Interviewer: A tyrosine in a loop, right after a glycine and a proline, marks this site on UPF0311 protein C41B8_03396 from Salinisphaera.

The target reads: MALLLDSEVDMTEPQAPALTFICRLQVSLGEPVDFGVNALGRRRYVPITGGTVSGPYLSGRVLPGGGDWQTIRPDGVVDLRAQYAFELDCGTYIEMDNSGLRYAPPDVAAELAAGRAVSPSDYYFQTCARLNAAAGPYDWLTRTLFVAGAERHADQVDVELFALGLLSCDKREGQS

The starting minibinder reads: SEILGIKLLQINKLRDPEGRDIYIVQLRVRVRDGGRERYVYVFLKFAEEDGRLILEKIFILER

Co-folded model of the target and the binder:
Amino acid sequence: MALLLDSEVDMTEPQAPALTFICRLQVSLGEPVDFGVNALGRRRYVPITGGTVSGPYLSGRVLPGGGDWQTIRPDGVVDLRAQYAFELDCGTYIEMDNSGLRYAPPDVAAELAAGRAVSPSDYYFQTCARLNAAAGPYDWLTRTLFVAGAERHADQVDVELFALGLLSCDKREGQS
Amino acid sequence: SEILGIKLLQINKLRDPEGRDIYIVQLRVRVRDGGRERYVYVFLKFAEEDGRLILEKIFILER
Repeated sequence: MALLLDSEVDMTEPQAPALTFICRLQVSLGEPVDFGVNALGRRRYVPITGGTVSGPYLSGRVLPGGGDWQTIRPDGVVDLRAQYAFELDCGTYIEMDNSGLRYAPPDVAAELAAGRAVSPSDYYFQTCARLNAAAGPYDWLTRTLFVAGAERHADQVDVELFALGLLSCDKREGQS
Repeated sequence: SEILGIKLLQINKLRDPEGRDIYIVQLRVRVRDGGRERYVYVFLKFAEEDGRLILEKIFILER
């Protein structure tokens, strides 16, 4: 009785949107290009050289030729935007536009910069993504927002991609 | 490995190019492996044809 009244009487916590795990990307990185520092921070470009896509919704390979454009702000925040493509196993191409922030306290940031292993729980690396696909079986990607957690390694970034929300709004479909 | 339990976490619906309904079922499987318990996440992809569900793919996420 008392437990039911407490939980039913309305102490509903704020509800986060559901997350749907889409895939894991292992994104291979090339040598950074350092553009130097100005009043806005340090600018860097990190080429993307390939990688893998593995998941229940998307599987394939990361195409070379994209890159990650970064501003290391004076306060140590890395503001980043990666743009690249991947090819699904079926041959469909998907564009990825992934923007986010990476931040660590100075001692942890020094370890990351040195290429040494750092626990992902010791720093912040979260992103929001937009995906694009041609009309067809994957164009639902263009109607979905994505978020990701990421891990930085010496020559690779690991990205776990989630759709914001369930992929069907309810059990009913407007189709036949 | 020994399966200790299975919990349904999500069911999501999509359509494939032929217009079939696709259901992806996410399960959390609790296992004992070498004396330790851990979770394995399993995704079952079903296609619907003529009122029947056909299992087409299993994806296993191991951590």

How do they meet?

Designer: Binder Asn12, Leu14 and Ile24 gather around that tyrosine, target Tyr57, while the binder's third and fourth strands cover target Phe21 and Pro56. Every structure here, and every gain, loss or tie, is computed rather than measured.

Interviewer: The first step is I24L/F59L. Binder Ile24, in the second strand, touches target Tyr57, and Phe59, in the fourth, covers target Ser54, Gly55 and Pro56. How does the variant rank against the start?

Designer: Below it in predicted binding, so the start remains the incumbent. No reliable pose emerges. Leucine may fit either spot less well, but the effects can't be separated.

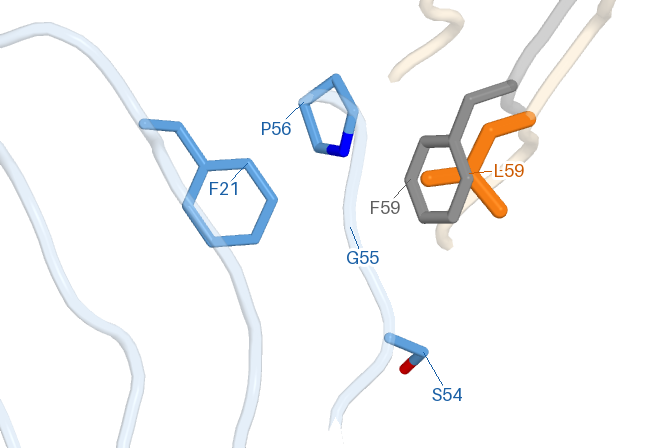
F59L is shown near target Phe21, Ser54, Gly55 and Pro56, with the old side chain gray, the new one orange and target residues blue. In every panel, a dashed line is a polar contact in that particular model; a bond that most other predictions lack is treated as absent in the text.

Interviewer: Binder Lys13, in the first strand, touches target Glu173, and the binder's loop residue Pro17 meets target Pro137. Does K13E/P17L leave affinity intact?

Designer: Yes, predicted affinity holds, and the incumbent stays. Binder Leu17 still meets that proline. Binder Glu13 forms a salt bridge with target Lys171, contacts Met1 and Cys169, and pairs backbones with Leu167 and Ser168, for no apparent net gain.

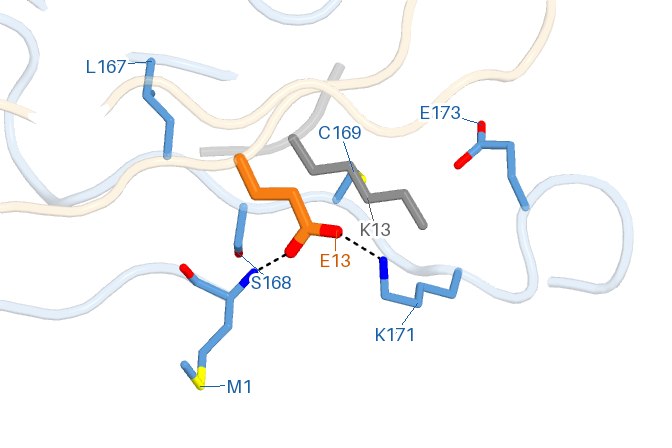
K13E is shown with target Met1, Cys169, Lys171 and Glu173.

Interviewer: In the binder's first strand, Gln10 hydrogen-bonds to the backbone of target Leu19 and leans on Leu166. Is Q10D predicted to bind better?

Designer: No, comparably, and it isn't kept. The shorter aspartate only grazes target Thr20, and the pose shifts. Binder Asn12 and Leu14 lose target Leu167, but new hydrogen bonds may compensate: binder Lys13 to target Arg172, and binder Lys57 to target Gly55 and Ser59.

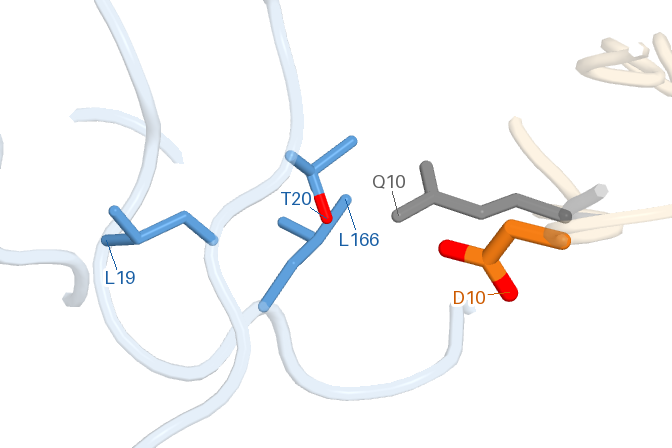
Q10D is shown with target Leu19, Thr20 and Leu166.

Interviewer: K13R/I24E replaces the binder residues touching target Glu173 and Tyr57. Does it reduce binding?

Designer: Yes, predicted binding falls, and the pair is dropped. The pose is uncertain. A carboxylate may be costly where isoleucine shields an aromatic ring, though the arginine could contribute.

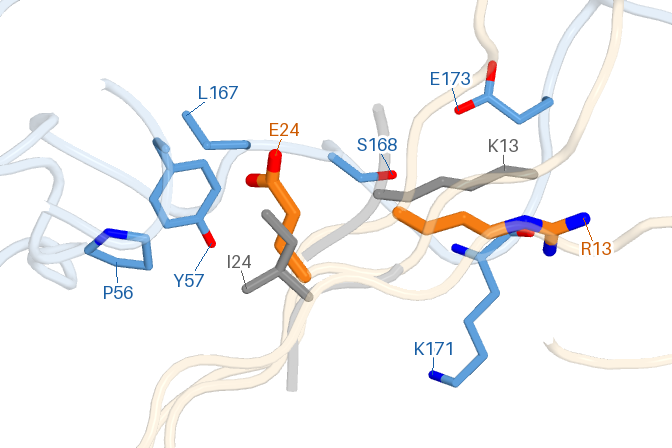
K13R/I24E is laid onto the earlier pose, near target Pro56, Tyr57, Lys171 and Glu173.

Interviewer: Neither Ile22, in the binder's second strand, nor its loop residue Gly35 touches the target consistently. Is the binder worse after I22V/G35D?

Designer: No, it is expected to bind about the same, so the incumbent stands. Binder Lys57 gains hydrogen bonds to target Gly55 and Ser59, but neither new residue makes lasting contact, which may explain the tie.

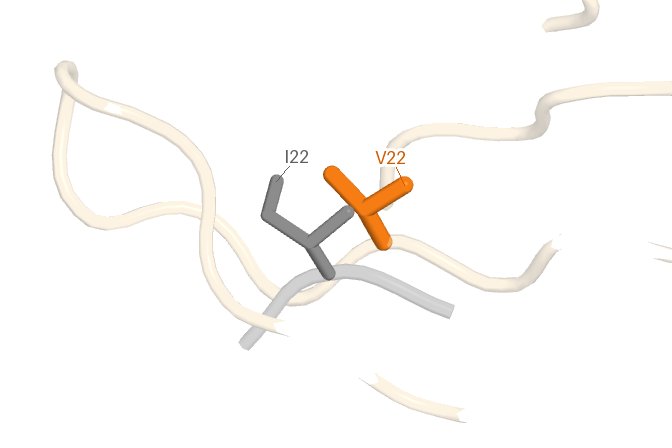
I22V is shown with no target residue close enough to draw.

Interviewer: Binder Arg15, in the first strand, lies against target Gln175 and hydrogen-bonds to it. Where does R15W rank?

Designer: Above the incumbent in predicted binding, and it takes over. The tryptophan covers target Gly136, Pro137 and Cys169 through Lys171, bonding to the backbone of Asp170. Binder Lys13 adds a salt bridge to that aspartate, and binder Lys57 bonds to target Ser59. A broad ring probably suits the exposed backbone and proline surface.

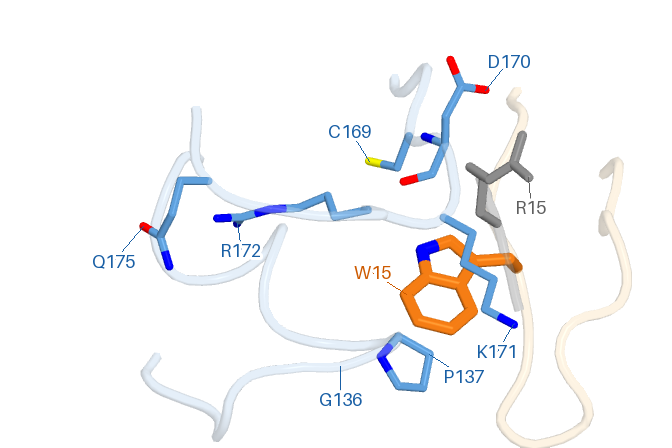
R15W is shown with target Gly136, Pro137, Asp170 and Gln175.

Interviewer: Binder Phe59 now covers target Phe21 and Ser54 through Pro56, while binder Ile22 still lacks a steady partner. Does I22V/F59W leave affinity unchanged?

Designer: No, predicted affinity rises, and both edits join R15W. Binder Trp59 keeps that packing and adds a hydrogen bond to target Ser54, plausibly useful because indole offers a donor that phenylalanine's ring lacks. The valine makes no steady contact, but neither edit is tested alone.

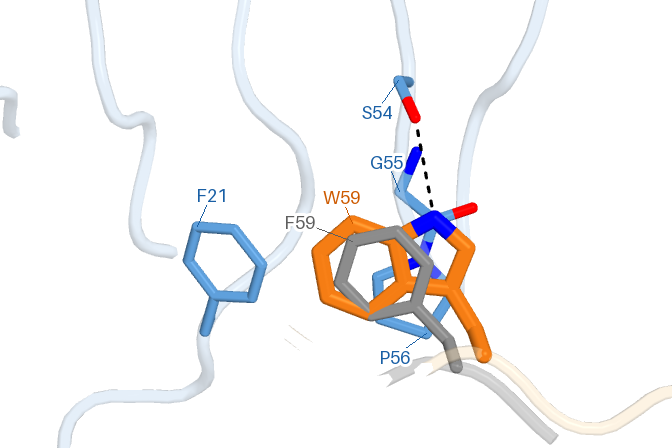
F59W is shown with target Phe21, Ser54, Gly55 and Pro56.

Interviewer: Binder Leu14, in the first strand, nestles against target Tyr57 and Trp140, and binder Trp15 covers the patch around target Pro137 and Asp170. Is L14K/W15E predicted to be the better binder?

Designer: No, far worse, and it is discarded. The variant can't be placed with confidence. Two charges replacing largely nonpolar side chains probably spoil the packing.

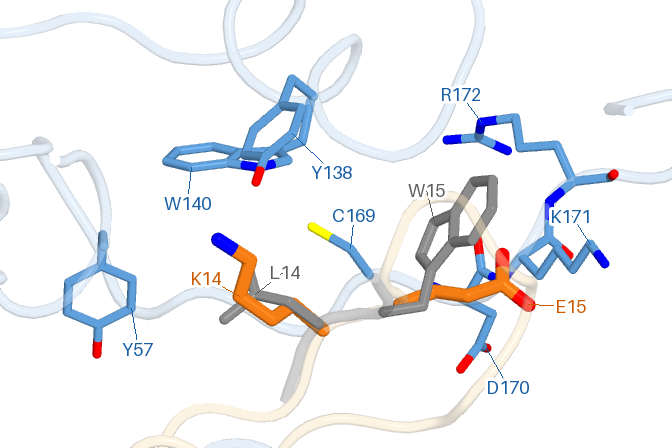
L14K/W15E is laid onto the earlier pose, near target Tyr57, Trp140 and Asp170.

Interviewer: Binder Asn12, in the first strand, hydrogen-bonds to target Tyr57 and the Leu167 backbone. Binder Phe43, in the third, rests on target Phe21 and Pro56. Does N12L/F43L reduce binding?

Designer: Yes, predicted binding falls sharply, so the incumbent stays. Without a dependable pose, I can only suspect the loss of the amide's hydrogen bonds, the aromatic packing, or both.

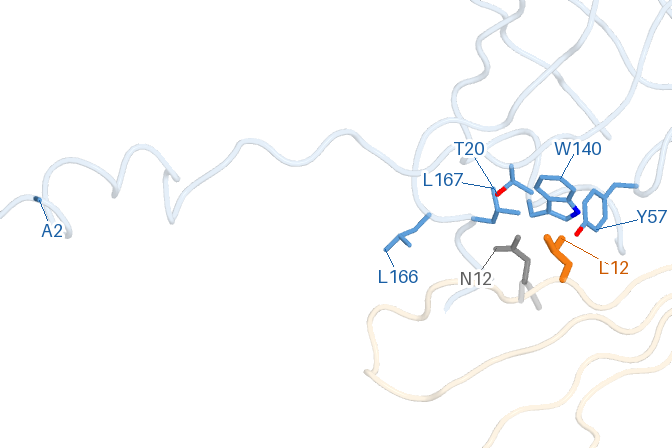
N12L is shown with target Tyr57, Trp140, Leu166 and Leu167.

Interviewer: Asp16, ending the binder's first strand, brushes target Pro137, and binder Pro17 sits against it. Is the binder worse after D16E/P17A?

Designer: Yes, it is predicted to bind far worse, and neither edit is kept. The new residues make similar contacts, but binder Trp15 loses target Asp170. That hardly explains so large a drop; perhaps proline's rigidity or aspartate's geometry supports the turn.

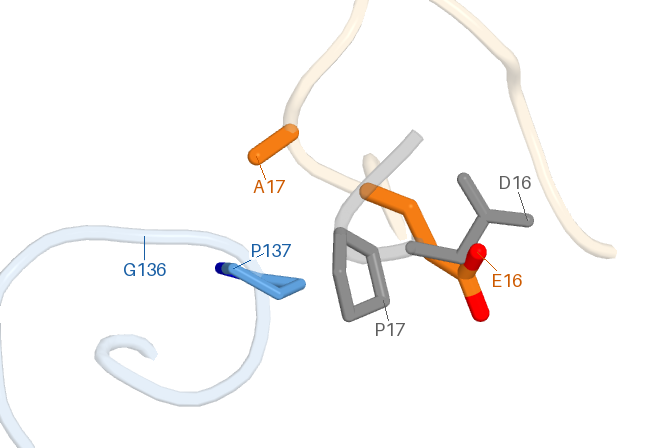
D16E/P17A is shown near target Gly136 and Pro137, with the old binder laid onto the new pose.

Interviewer: Binder Ile11, in the first strand, pairs backbones with target Leu3, and binder Asp16 just reaches target Pro137. How does I11L/D16A rank?

Designer: Far below the incumbent in predicted binding, so it is dropped. No trustworthy pose results, and the old contacts don't explain the loss. Both variants lacking binder Asp16 fare badly, hinting at a structural role without isolating one.

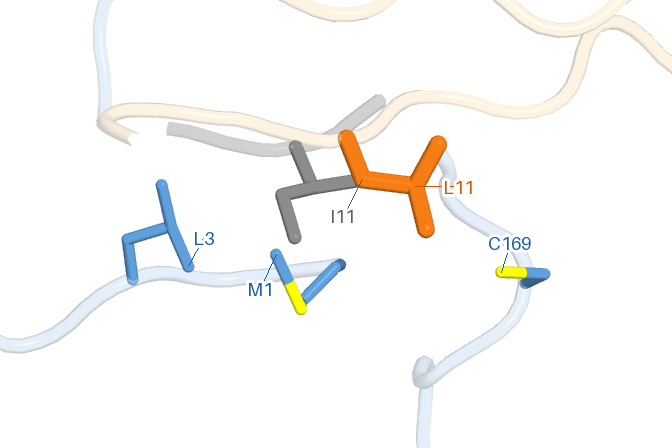
I11L is shown with target Met1, Leu3 and Cys169.

Interviewer: Binder Gln10 still contacts target Leu19 and Leu166, while Lys45, in the binder's third strand, has no regular partner. Does Q10E/K45N leave affinity where it is?

Designer: No, computed affinity increases, making this the incumbent. Binder Glu10 lies against target Thr20 and hydrogen-bonds to it, and binder Asn45 and Lys57 bond to the backbones of target Pro56 and Gly55, respectively. Binder Asn12 trades target Leu167 for Leu166, and binder Lys13 trades it for Ser168. Since Q10D ties, negative charge alone seems insufficient. Glutamate's reach, the asparagine's bond, or both may help.

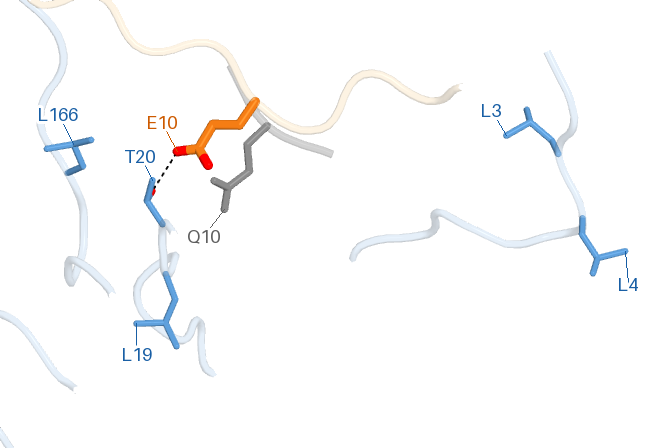
Q10E is shown with target Leu19, Thr20 and Leu166.

Interviewer: Binder Asn12 now bonds to target Tyr57 and touches Leu166, and binder Trp15 covers target Gly136 and Pro137. Is N12P/W15K predicted to bind better?

Designer: No, much worse, and the incumbent stands. The pose shifts, moving binder Glu10 toward target Leu166 through Ser168 and breaking binder Lys13's backbone bonds. The new proline touches target Tyr57 and Leu167 without hydrogen bonding, and the new lysine meets only target Pro137. Proline may distort the strand, while lysine lacks tryptophan's flat face.

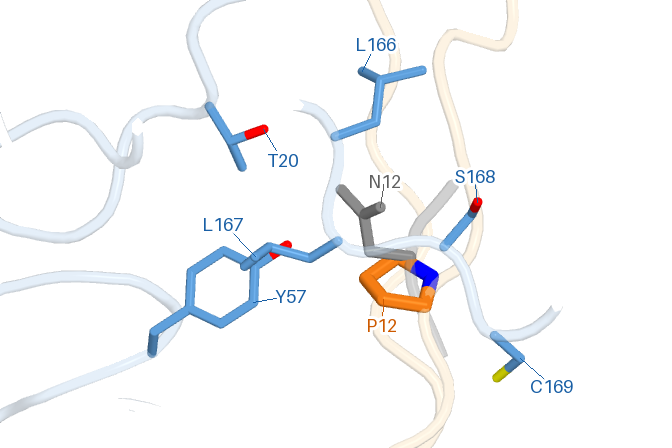
N12P is shown with target Tyr57, Leu166 and Leu167.

Interviewer: Binder Asn12 has its bond to target Tyr57, and Arg63, at the binder's tail, forms a salt bridge with target Glu160. Does N12Y/R63H reduce binding?

Designer: Yes, greatly in the predictions, so it is set aside. Binder Tyr12 touches target Leu166 and bonds to Thr20 instead of Tyr57, apparently displacing binder Glu10. The histidine finds no steady partner. Either the rearrangement or the missing salt bridge could be responsible.

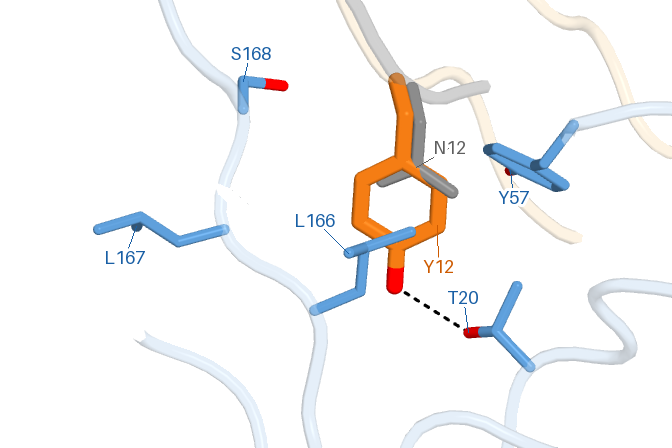
N12Y is shown with target Thr20, Tyr57 and Leu166.

Interviewer: Binder Lys57, in the fourth strand, bonds to target Ser59 and the Gly55 backbone, and binder Asn12 to target Tyr57. Is the binder worse after N12Q/K57M?

Designer: Yes, it is modelled as far worse and isn't kept. Its placement is unresolved. Glutamine may hold the amide too far out, and methionine cannot donate lysine's hydrogen bonds.

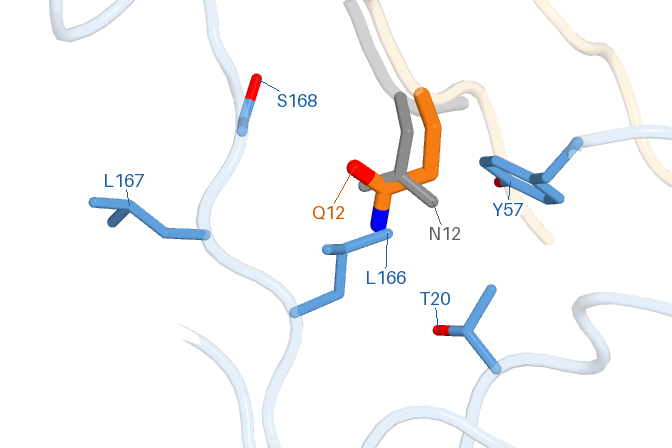
N12Q is shown with target Thr20, Tyr57 and Leu166.

Interviewer: Binder Lys13 bonds through its backbone to target Ser168 and Cys169, and binder Arg63 pairs with target Glu160. Where does K13Y/R63W rank?

Designer: Far below the incumbent in predicted binding, so it is dropped. The tyrosine rests on target Cys169 without those backbone bonds, the new tryptophan only skims target Glu160, and binder Trp15 loses target Gly136. Packing seems a poor substitute for the polar links, though neither edit can be blamed alone.

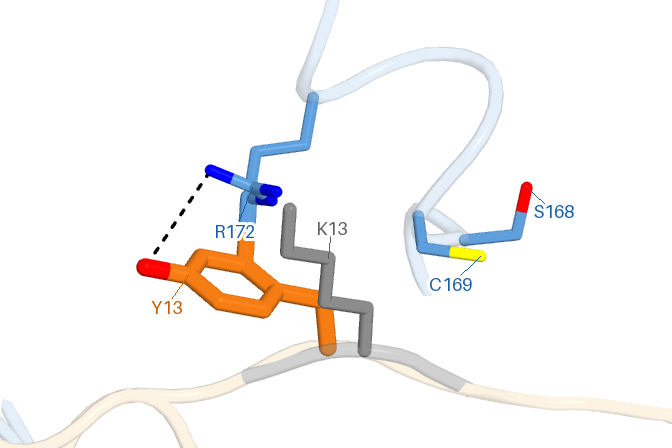
K13Y is shown with target Ser168, Cys169 and Arg172.

Interviewer: Which design is best overall?

Designer: The one carrying Q10E/R15W/I22V/K45N/F59W. It is predicted to bind far better than the start, with a confidently modelled interface.

Its sequence is: SEILGIKLLEINKLWDPEGRDVYIVQLRVRVRDGGRERYVYVFLNFAEEDGRLILEKIWILER

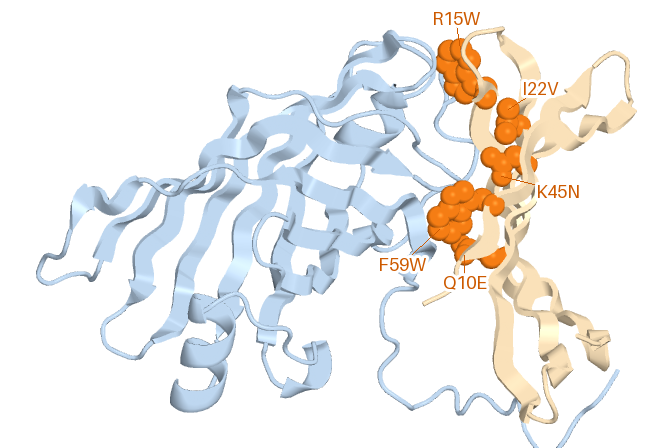
The final complex is shown with the target pale blue, the binder pale orange and side chains that differ from the start as orange spheres.

Interviewer: What does this target want from a binder?

Designer: The predictions favor broad rings over its glycine-proline stretches: binder Trp15 on target Gly136 and Pro137, the only gain isolated to one edit, and binder Trp59 on target Gly55 and Pro56. They favor nonpolar side chains at binder positions 14, 24, 43 and 61, against the surface formed by target Tyr57, Trp140 and Phe21.

The favored polar links join binder Asn12 to target Tyr57, binder Glu10 to target Thr20, binder Asn45 and Lys57 to the loop around target Pro56, and binder Arg63 to target Glu160. Binder position 13 seems to contribute mainly through its backbone.

The cautions all come from paired edits. The predictions disfavor charges at binder positions 14 and 24, replacing Trp15 with a charged residue, and shrinking the aromatics at 43 and 59 to leucine. They also favor leaving the binder's Asn12, Asp16 and Arg63 alone, since every variant replacing one of them is predicted to bind far worse.